The binder covers a largely hydrophobic stretch of helices on the Fido domain of Escherichia coli Fic, a probable protein adenylyltransferase, along with the neighbouring loops and the edge of a strand. Charged side chains lie in and around this surface. The binder is a 63-residue minibinder whose two helices are joined by a long loop, and all three segments touch the target.

Target sequence: RGLPHLRTIHRQLYQDIFDWAGQLREVDIYQGDTPFCHFAYIEKEGNALMQDLEEEGYLVGLEKAKFVERLAHYYCEINVLHPFRVGSGLAQRIFFEQLAIHAGYQLSWQGIEKEAWNQANQSGAMGDLTALQMIFSKVVSE

Starting binder: SLSLEEIKEDAQRLLDLAEFDINNIRMSGKSNGKTSEDFKKMFYEGKPEFKKAIERLIDEFFQ

Predicted structure:
Amino acid sequence: RGLPHLRTIHRQLYQDIFDWAGQLREVDIYQGDTPFCHFAYIEKEGNALMQDLEEEGYLVGLEKAKFVERLAHYYCEINVLHPFRVGSGLAQRIFFEQLAIHAGYQLSWQGIEKEAWNQANQSGAMGDLTALQMIFSKVVSE
Amino acid sequence: SLSLEEIKEDAQRLLDLAEFDINNIRMSGKSNGKTSEDFKKMFYEGKPEFKKAIERLIDEFFQ
Repeated sequence: RGLPHLRTIHRQLYQDIFDWAGQLREVDIYQGDTPFCHFAYIEKEGNALMQDLEEEGYLVGLEKAKFVERLAHYYCEINVLHPFRVGSGLAQRIFFEQLAIHAGYQLSWQGIEKEAWNQANQSGAMGDLTALQMIFSKVVSE
Repeated sequence: SLSLEEIKEDAQRLLDLAEFDINNIRMSGKSNGKTSEDFKKMFYEGKPEFKKAIERLIDEFFQ
């Protein structure tokens, strides 16, 4: 559970390629000119975010509309955190797919177009979750 | 549970999104003596193994 589980997913994905698989980054990373969470704060902010998720019962017991709303929130927050040098996006997508299954849903990535996905995540990072919620509402099923 | 074909399709889509990520996110400077460009090359050389790793993790979710 929590940040350790996200790190385990990353290690399982990347252990044959990167000797730092599963390790939180100690450098800053960017998309264009926009930095992600400064590396010195990743562990503190990540643990706080995962504690919030745990207090919400890992989104178990929510009706679909509320599940999608809260999923988009946590997905966006973890995306801004971006805790690994490479591969944070993949690791978190698997984390939230697992979360969805545990909550009684399915999350399928097949209907997602790359540019629309990128724009939705950028808008979410700026405080507007509307596009991300709309994408999740289409790809989450009961 | 997902069929084998559904698992492979989901894994391929996740890999496509990961490829988009590696081409759009850059590290400043070096880490462990390697640049962002070095890590990008390592990702592409390892893509078949990535897909297999994704498929295994998805399959485990539904066991």

The structures below are computed, and every gain, loss or neutral result is likewise a computational estimate, not a measurement. Each trial makes one or more substitutions in the incumbent, meaning the best design so far, and is ranked against it.

## Trial 1: S28Y

S28Y, in the binder's loop, is predicted to destabilize the complex, so the starting design stays. Serine rests against target Y30. Tyrosine keeps that contact and adds packing and a backbone hydrogen bond with target D28. Nearby, however, binder I25 loses target I29 and H82, which suggests that the loop shifts at a cost the new contacts do not repay.

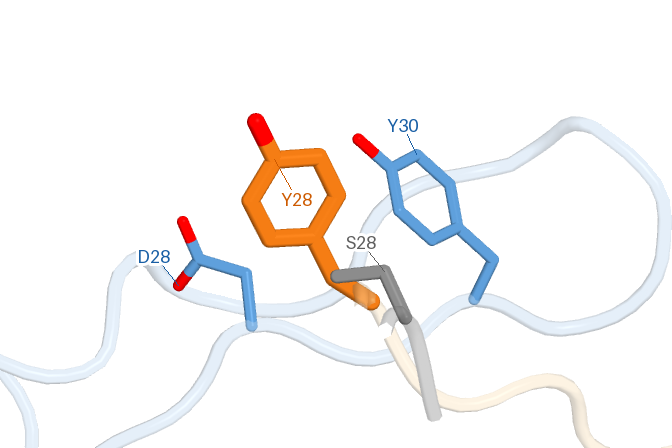
Binder S28Y beside target D28 and Y30, with the old side chain in gray, the new one in orange and target residues in blue. Throughout, dashed lines are the polar contacts of just the one model drawn; a bond that most other predictions lack is treated as absent in the text.

## Trial 2: S28P

With S28P, predicted affinity rises slightly, and this variant becomes the incumbent. Proline lies against target Y30 just as serine does, so no new contact explains the gain. Its ring restricts the backbone, which may help hold the loop in its bound shape.

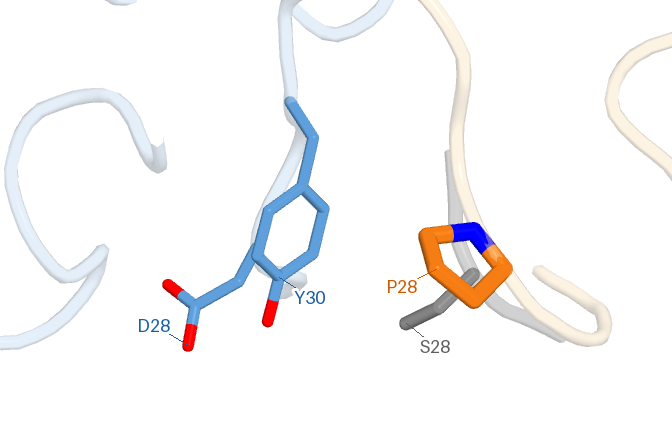
Binder S28P with target D28 and Y30.

## Trial 3: P28F

P28F leaves predicted affinity about the same, and proline stays. Phenylalanine also leans on target Y30. Binder N24 and I25 pick up target Q31, while binder R26 loses its packing against target Y30 and its hydrogen bond to target G32. The loop appears to make an even trade.

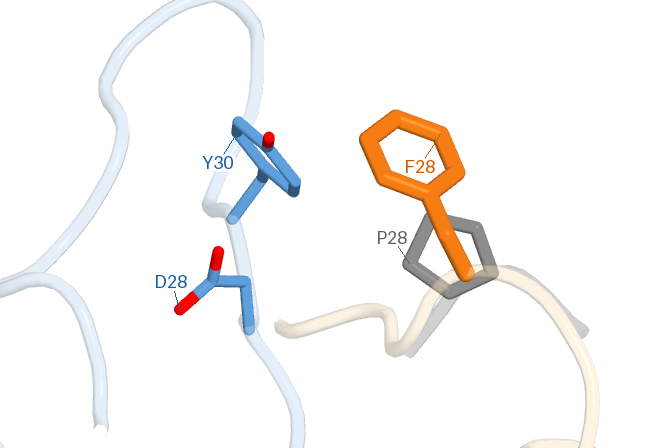
Binder P28F next to target D28 and Y30.

## Trial 4: M27E

Predicted affinity falls sharply with the loop substitution M27E, which is dropped. Methionine sits against target V27 and I29, both hydrophobic. The variant cannot be placed reliably on the target, so its contacts are unknown, but a carboxylate is plausibly a poor replacement on a nonpolar patch.

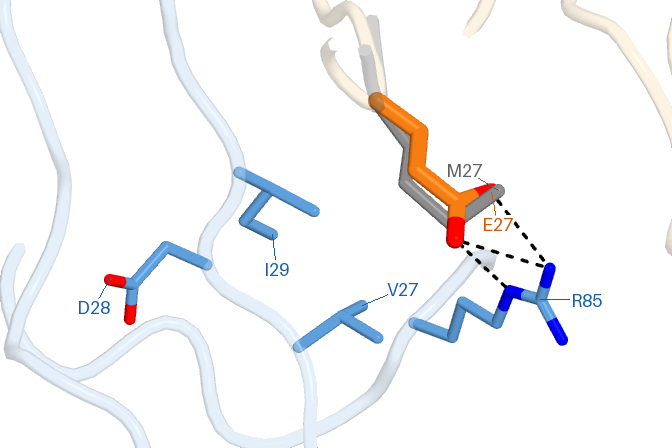
Binder M27E with target V27, D28, I29 and R85.

## Trial 5: F61M

F61M, near the end of helix 2, is predicted to stabilize the complex and is carried forward. In the incumbent, phenylalanine contacts only target I101, whereas methionine reaches target I94, E97, Q98 and I101. A flexible chain may follow this helical surface more easily than a rigid ring. Phenylalanine does reach the same residues in the starting design, so the difference may lie in how comfortably each fits.

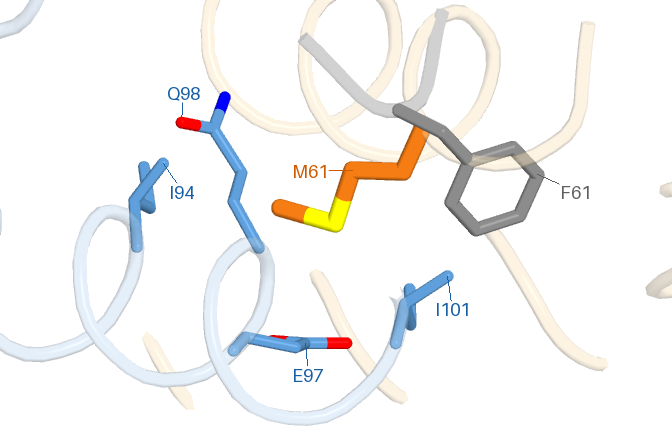
Binder F61M with target I94, E97, Q98 and I101.

## Trial 6: I22L

Predicted affinity falls slightly with I22L in helix 1, so isoleucine stays. Isoleucine sits against target V86, which leucine only grazes, and binder S31 also loses its hydrogen bond to target R85. The two side chains are the same size, so the position of the branch probably matters here.

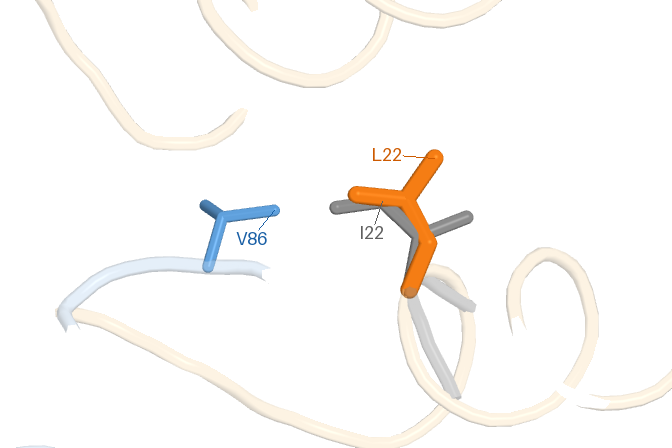
Binder I22L beside target V86.

## Trial 7: R13F

R13F, in helix 1, is predicted to destabilize the complex and is not kept. Arginine lies along target W109 and Q110 and hydrogen-bonds to the backbone of target W109 and I112. Phenylalanine retains only the Q110 contact. A bulky ring may sit awkwardly here, though the lost contacts alone do not establish the cause.

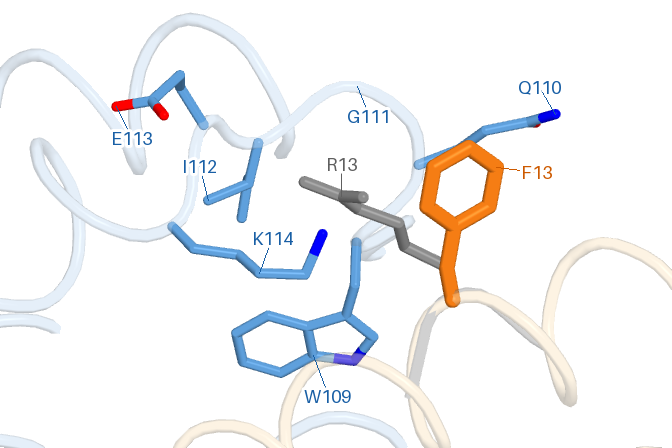
Binder R13F with the target stretch from W109 to K114.

## Trial 8: R13F, M27E and F39I

Combining R13F, M27E and F39I makes predicted affinity fall steeply, and the incumbent stands. Binder F13 again lacks arginine's hydrogen bonds. Binder E27 keeps methionine's contacts with target V27 and I29 and adds a salt bridge to target R85. In helix 2, I39 holds target F18, R85 and V86 but loses W20.

R13F and M27E are each unfavourable alone, so the effect of F39I cannot be read from this result. The new salt bridge is evidently not enough to rescue the set.

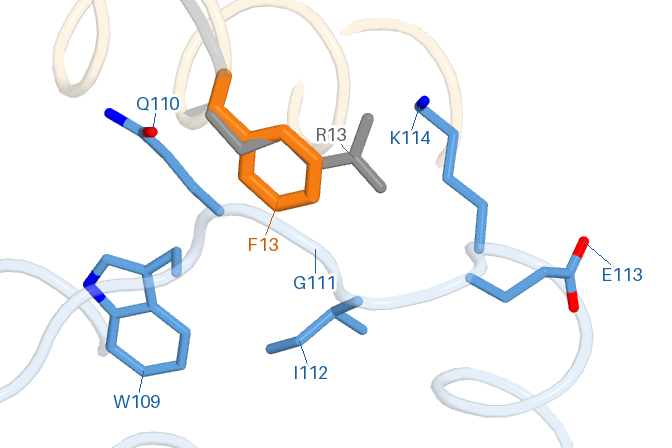
Binder R13F in the combined variant, with target W109 through K114.

## Trial 9: I25M, F39W and M42K

Together, I25M, F39W and M42K are predicted to destabilize the complex, and none is kept. In the loop, M25 leaves isoleucine's site on target I29, F36 and H82 for target V86. In helix 2, W39 keeps phenylalanine's partners, while K42 retains target F18 but loses I17. Poorer hydrophobic packing at binder positions 25 and 42 is a reasonable explanation, although neither is isolated.

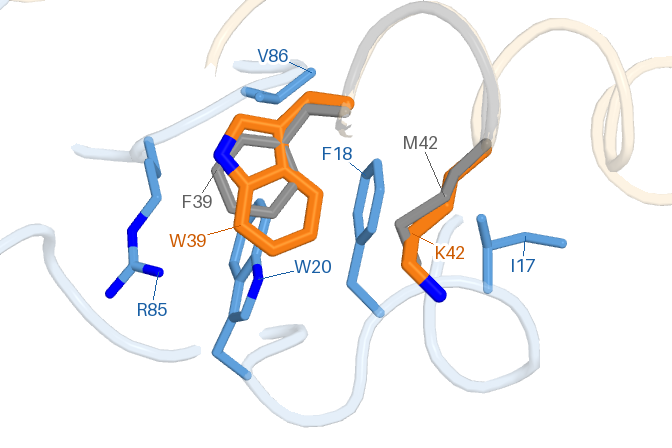
Binder F39W and M42K with target I17, F18, W20, R85 and V86.

## Trial 10: R13S

R13S has essentially no effect on predicted affinity, so arginine remains. Serine touches target W109 but makes neither of arginine's hydrogen bonds to the target backbone. Elsewhere, binder D16 gains a salt bridge to target K114, and binder L17 reaches target W117. Either these compensate or the hydrogen bonds contribute little, so the R13F penalty may have more to do with the ring.

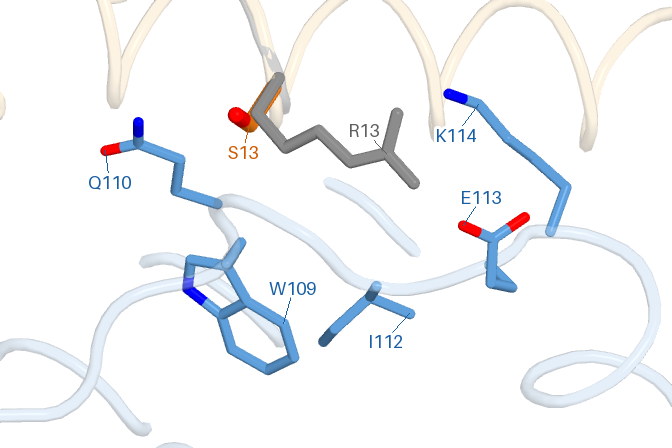
Binder R13S with target W109, Q110, I112, E113 and K114.

## Trial 11: F50L

Predicted affinity rises with F50L in helix 2, giving a new incumbent. Phenylalanine contacts target Y14 and I17. Leucine keeps Y14, gives up I17 and engages target L13 and L90. The smaller, branched side chain seems to settle better among these hydrophobic residues of the target's helices. As at binder position 61, the larger aromatic residue is not the preferred one.

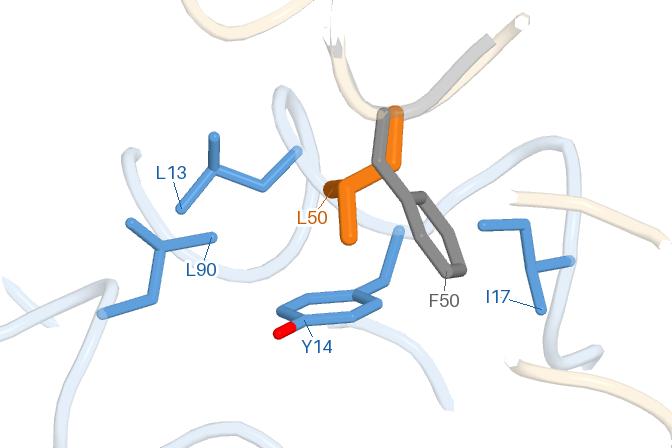
Binder F50L among target L13, Y14, I17 and L90.

## Trial 12: G46F

G46F, in helix 2, is predicted neither to stabilize nor to destabilize the complex, and glycine stays. Phenylalanine turns a glancing contact with target I17 into proper packing, but binder F39 loses target R85. The two changes may offset each other.

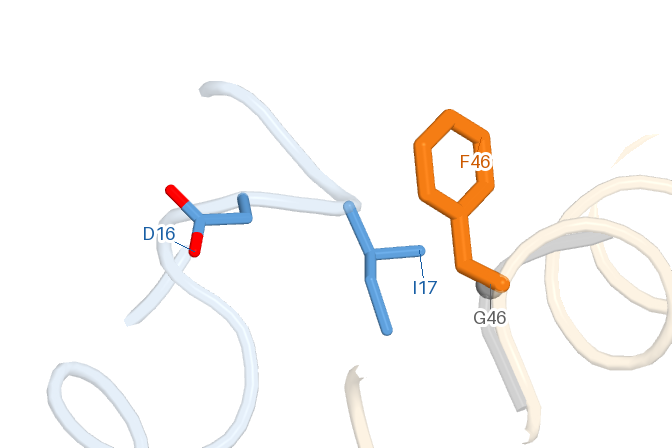
Binder G46F near target D16 and I17.

## Trial 13: D21E, I25S and S31G

D21E, I25S and S31G together are predicted to destabilize the complex severely and are discarded. In the incumbent, D21 in helix 1 forms a salt bridge with target R93. In the loop, I25 nestles against target I29, F36 and H82, and S31 hydrogen-bonds to target R85.

The variant has no trustworthy bound arrangement. Lengthening the acid while trimming both loop side chains could disturb all of these interactions, but the blame cannot be divided.

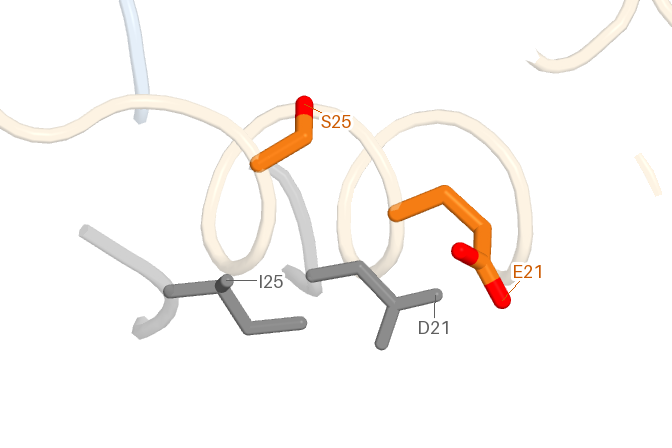
Binder I25S and D21E, with the old binder laid onto the new pose and no target residue close enough to draw.

## Trial 14: R13D

Predicted affinity holds steady with R13D, and the incumbent is unchanged. Aspartate still lies against target W109 and Q110, without arginine's hydrogen bond to the backbone of target I112. Since both serine and a reversed charge are tolerated, this position appears not to need a positive side chain.

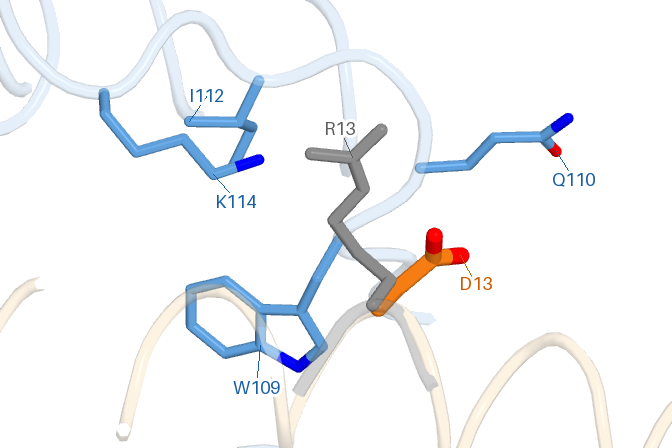
Binder R13D with target W109, Q110, I112 and K114.

## Trial 15: R26F

The loop substitution R26F makes little difference to predicted affinity and is not adopted. Phenylalanine gives up arginine's salt bridge to target D33, its hydrogen bond to target G32 and its packing against target Y30. The backbone-to-backbone hydrogen bond with Y30 survives, suggesting that pairing with the target strand matters more here than the side chain does.

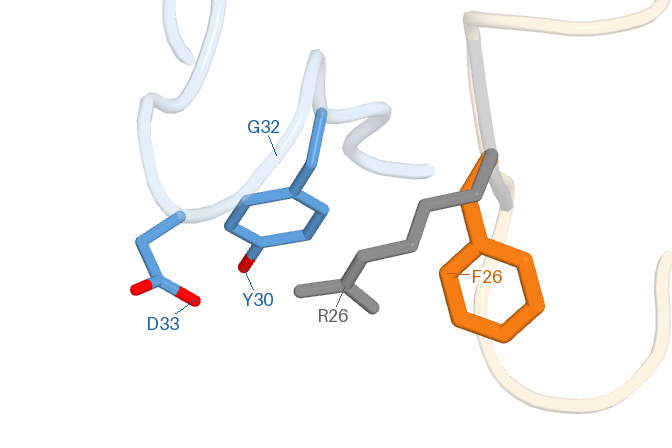
Binder R26F with target Y30, G32 and D33.

## Trial 16: D21Y

With D21Y, predicted affinity falls a long way, so aspartate stays. Tyrosine has no charge to replace the salt bridge with target R93, and it needs much more room. Either could explain the result. The variant's placement on the target is too uncertain to tell them apart.

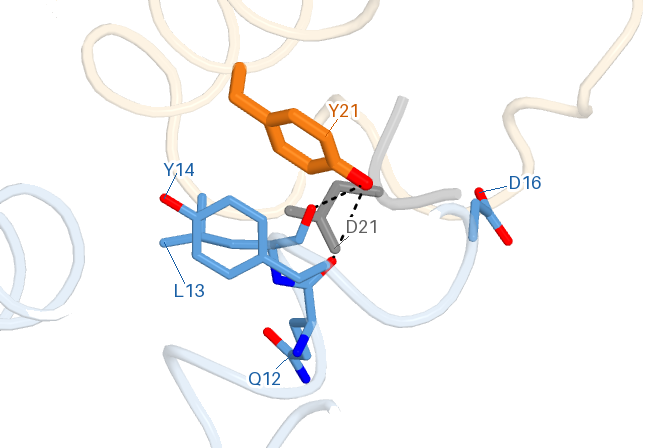
Binder D21Y, with the old binder laid onto the new pose and target Q12, L13, Y14 and D16 drawn.

## Trial 17: M61H

M61H leaves predicted affinity roughly level, and methionine is retained. Histidine keeps target E97, Q98 and I101, loses target I94 and adds a hydrogen bond to Q98. On this partly polar surface, a hydrogen bond may make up for some hydrophobic packing.

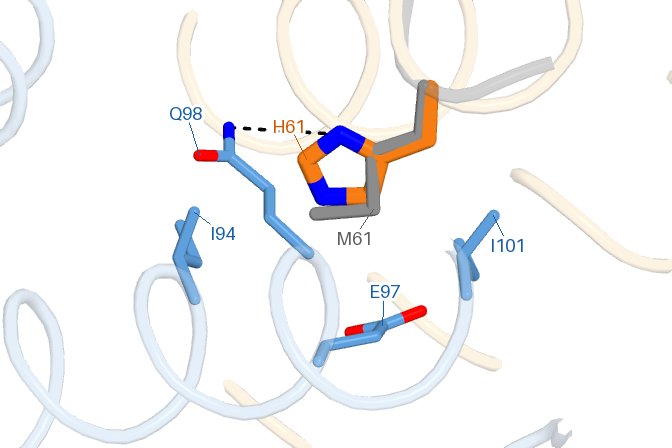
Binder M61H against target I94, E97, Q98 and I101.

## Trial 18: L14Q, S36L and E49K

L14Q, S36L and E49K are jointly predicted to stabilize the complex slightly, and all three enter the incumbent. In helix 1, Q14 preserves leucine's packing against target L90, R93 and W109 while adding hydrogen bonds to target R93 and E97. In helix 2, L36 brushes target V86, where serine has no steady contact, and K49 removes a negative charge close to target D16, though it hardly touches that residue.

Added hydrogen bonding and reduced repulsion are both plausible contributors, but no substitution can be credited alone.

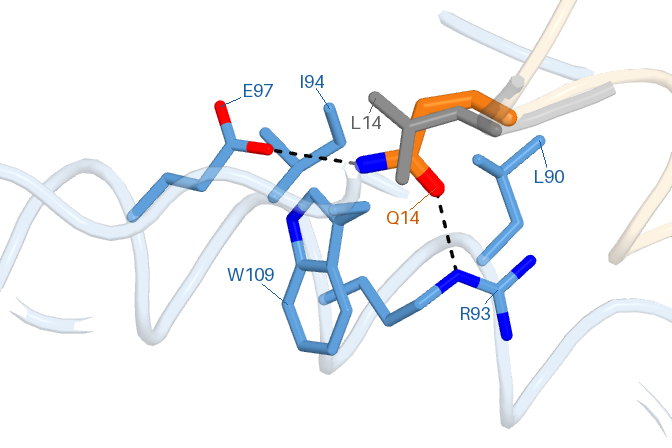
Binder L14Q with target L90, R93, I94, E97 and W109.

## Trial 19: F39D, P48D and F62H

Predicted affinity is about unchanged by F39D, P48D and F62H, all in helix 2, so the set is not kept. Binder D39 still touches target F18 and V86, loses W20, and replaces packing against target R85 with a salt bridge. Binder H62 keeps target I101 and adds a hydrogen bond to target E97, while binder Q14 loses its own. Position 48 has no steady target contact in either form. The polar gains may balance the lost packing.

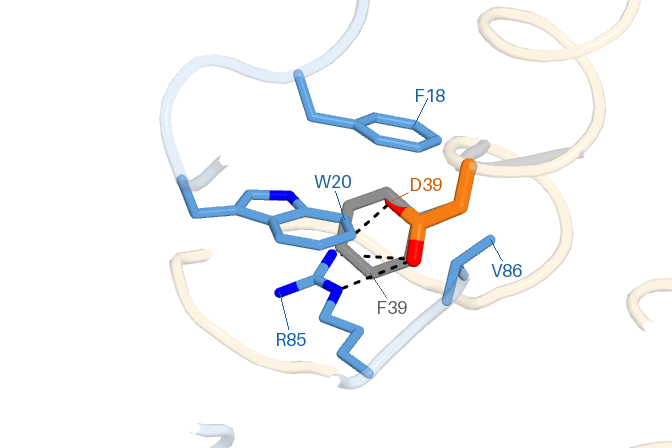
Binder F39D with target F18, W20, R85 and V86.

## The final design

The best design overall is the incumbent from trial 18, carrying L14Q, S28P, S36L, E49K, F50L and F61M. Its predicted affinity is far higher than that of the start, and its interface is modelled with confidence.

Final binder: SLSLEEIKEDAQRQLDLAEFDINNIRMPGKSNGKTLEDFKKMFYEGKPKLKKAIERLIDEMFQ

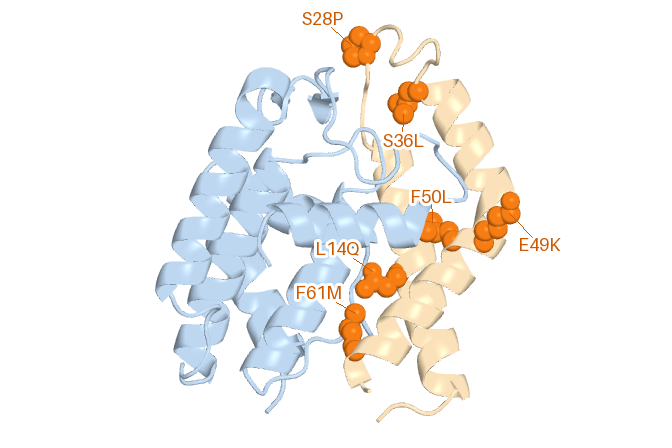
The whole final complex, with the target in pale blue, the binder in pale orange and the side chains that differ from the start as orange spheres.

## What this target wants from a binder

The predictions favor a hydrophobic face on helix 2 in which fit counts for more than bulk. The clearest gains come from leucine at binder position 50, against target L13, Y14 and L90, and methionine at 61, along the target helix from I94 to I101. Histidine does about as well at 61. Binder F39, M42, A53, I54, L57 and F62 complete this face, although polar residues at 39 and 62 are tolerated in one combination.

On helix 1, they favor aspartate at 21 to pair with target R93, and isoleucine at 22 against target V86. Glutamine at 14, which both packs and hydrogen-bonds, is supported only as part of a set with binder L36 and K49. In the loop, they favor methionine at 27 on target V27 and I29, a backbone at 26 that pairs with target Y30 and, by a small margin over serine, proline at 28.

The side chains at binder positions 26 and 46 appear to offer some freedom, and 13 accepts small polar or charged residues. The substitutions to avoid, on these predictions, are tyrosine at 21 and glutamate at 27 above all, followed by phenylalanine at 13 and tyrosine at 28. Replacing binder I25 also deserves caution, since both combinations that do so lower predicted affinity, though neither isolates it.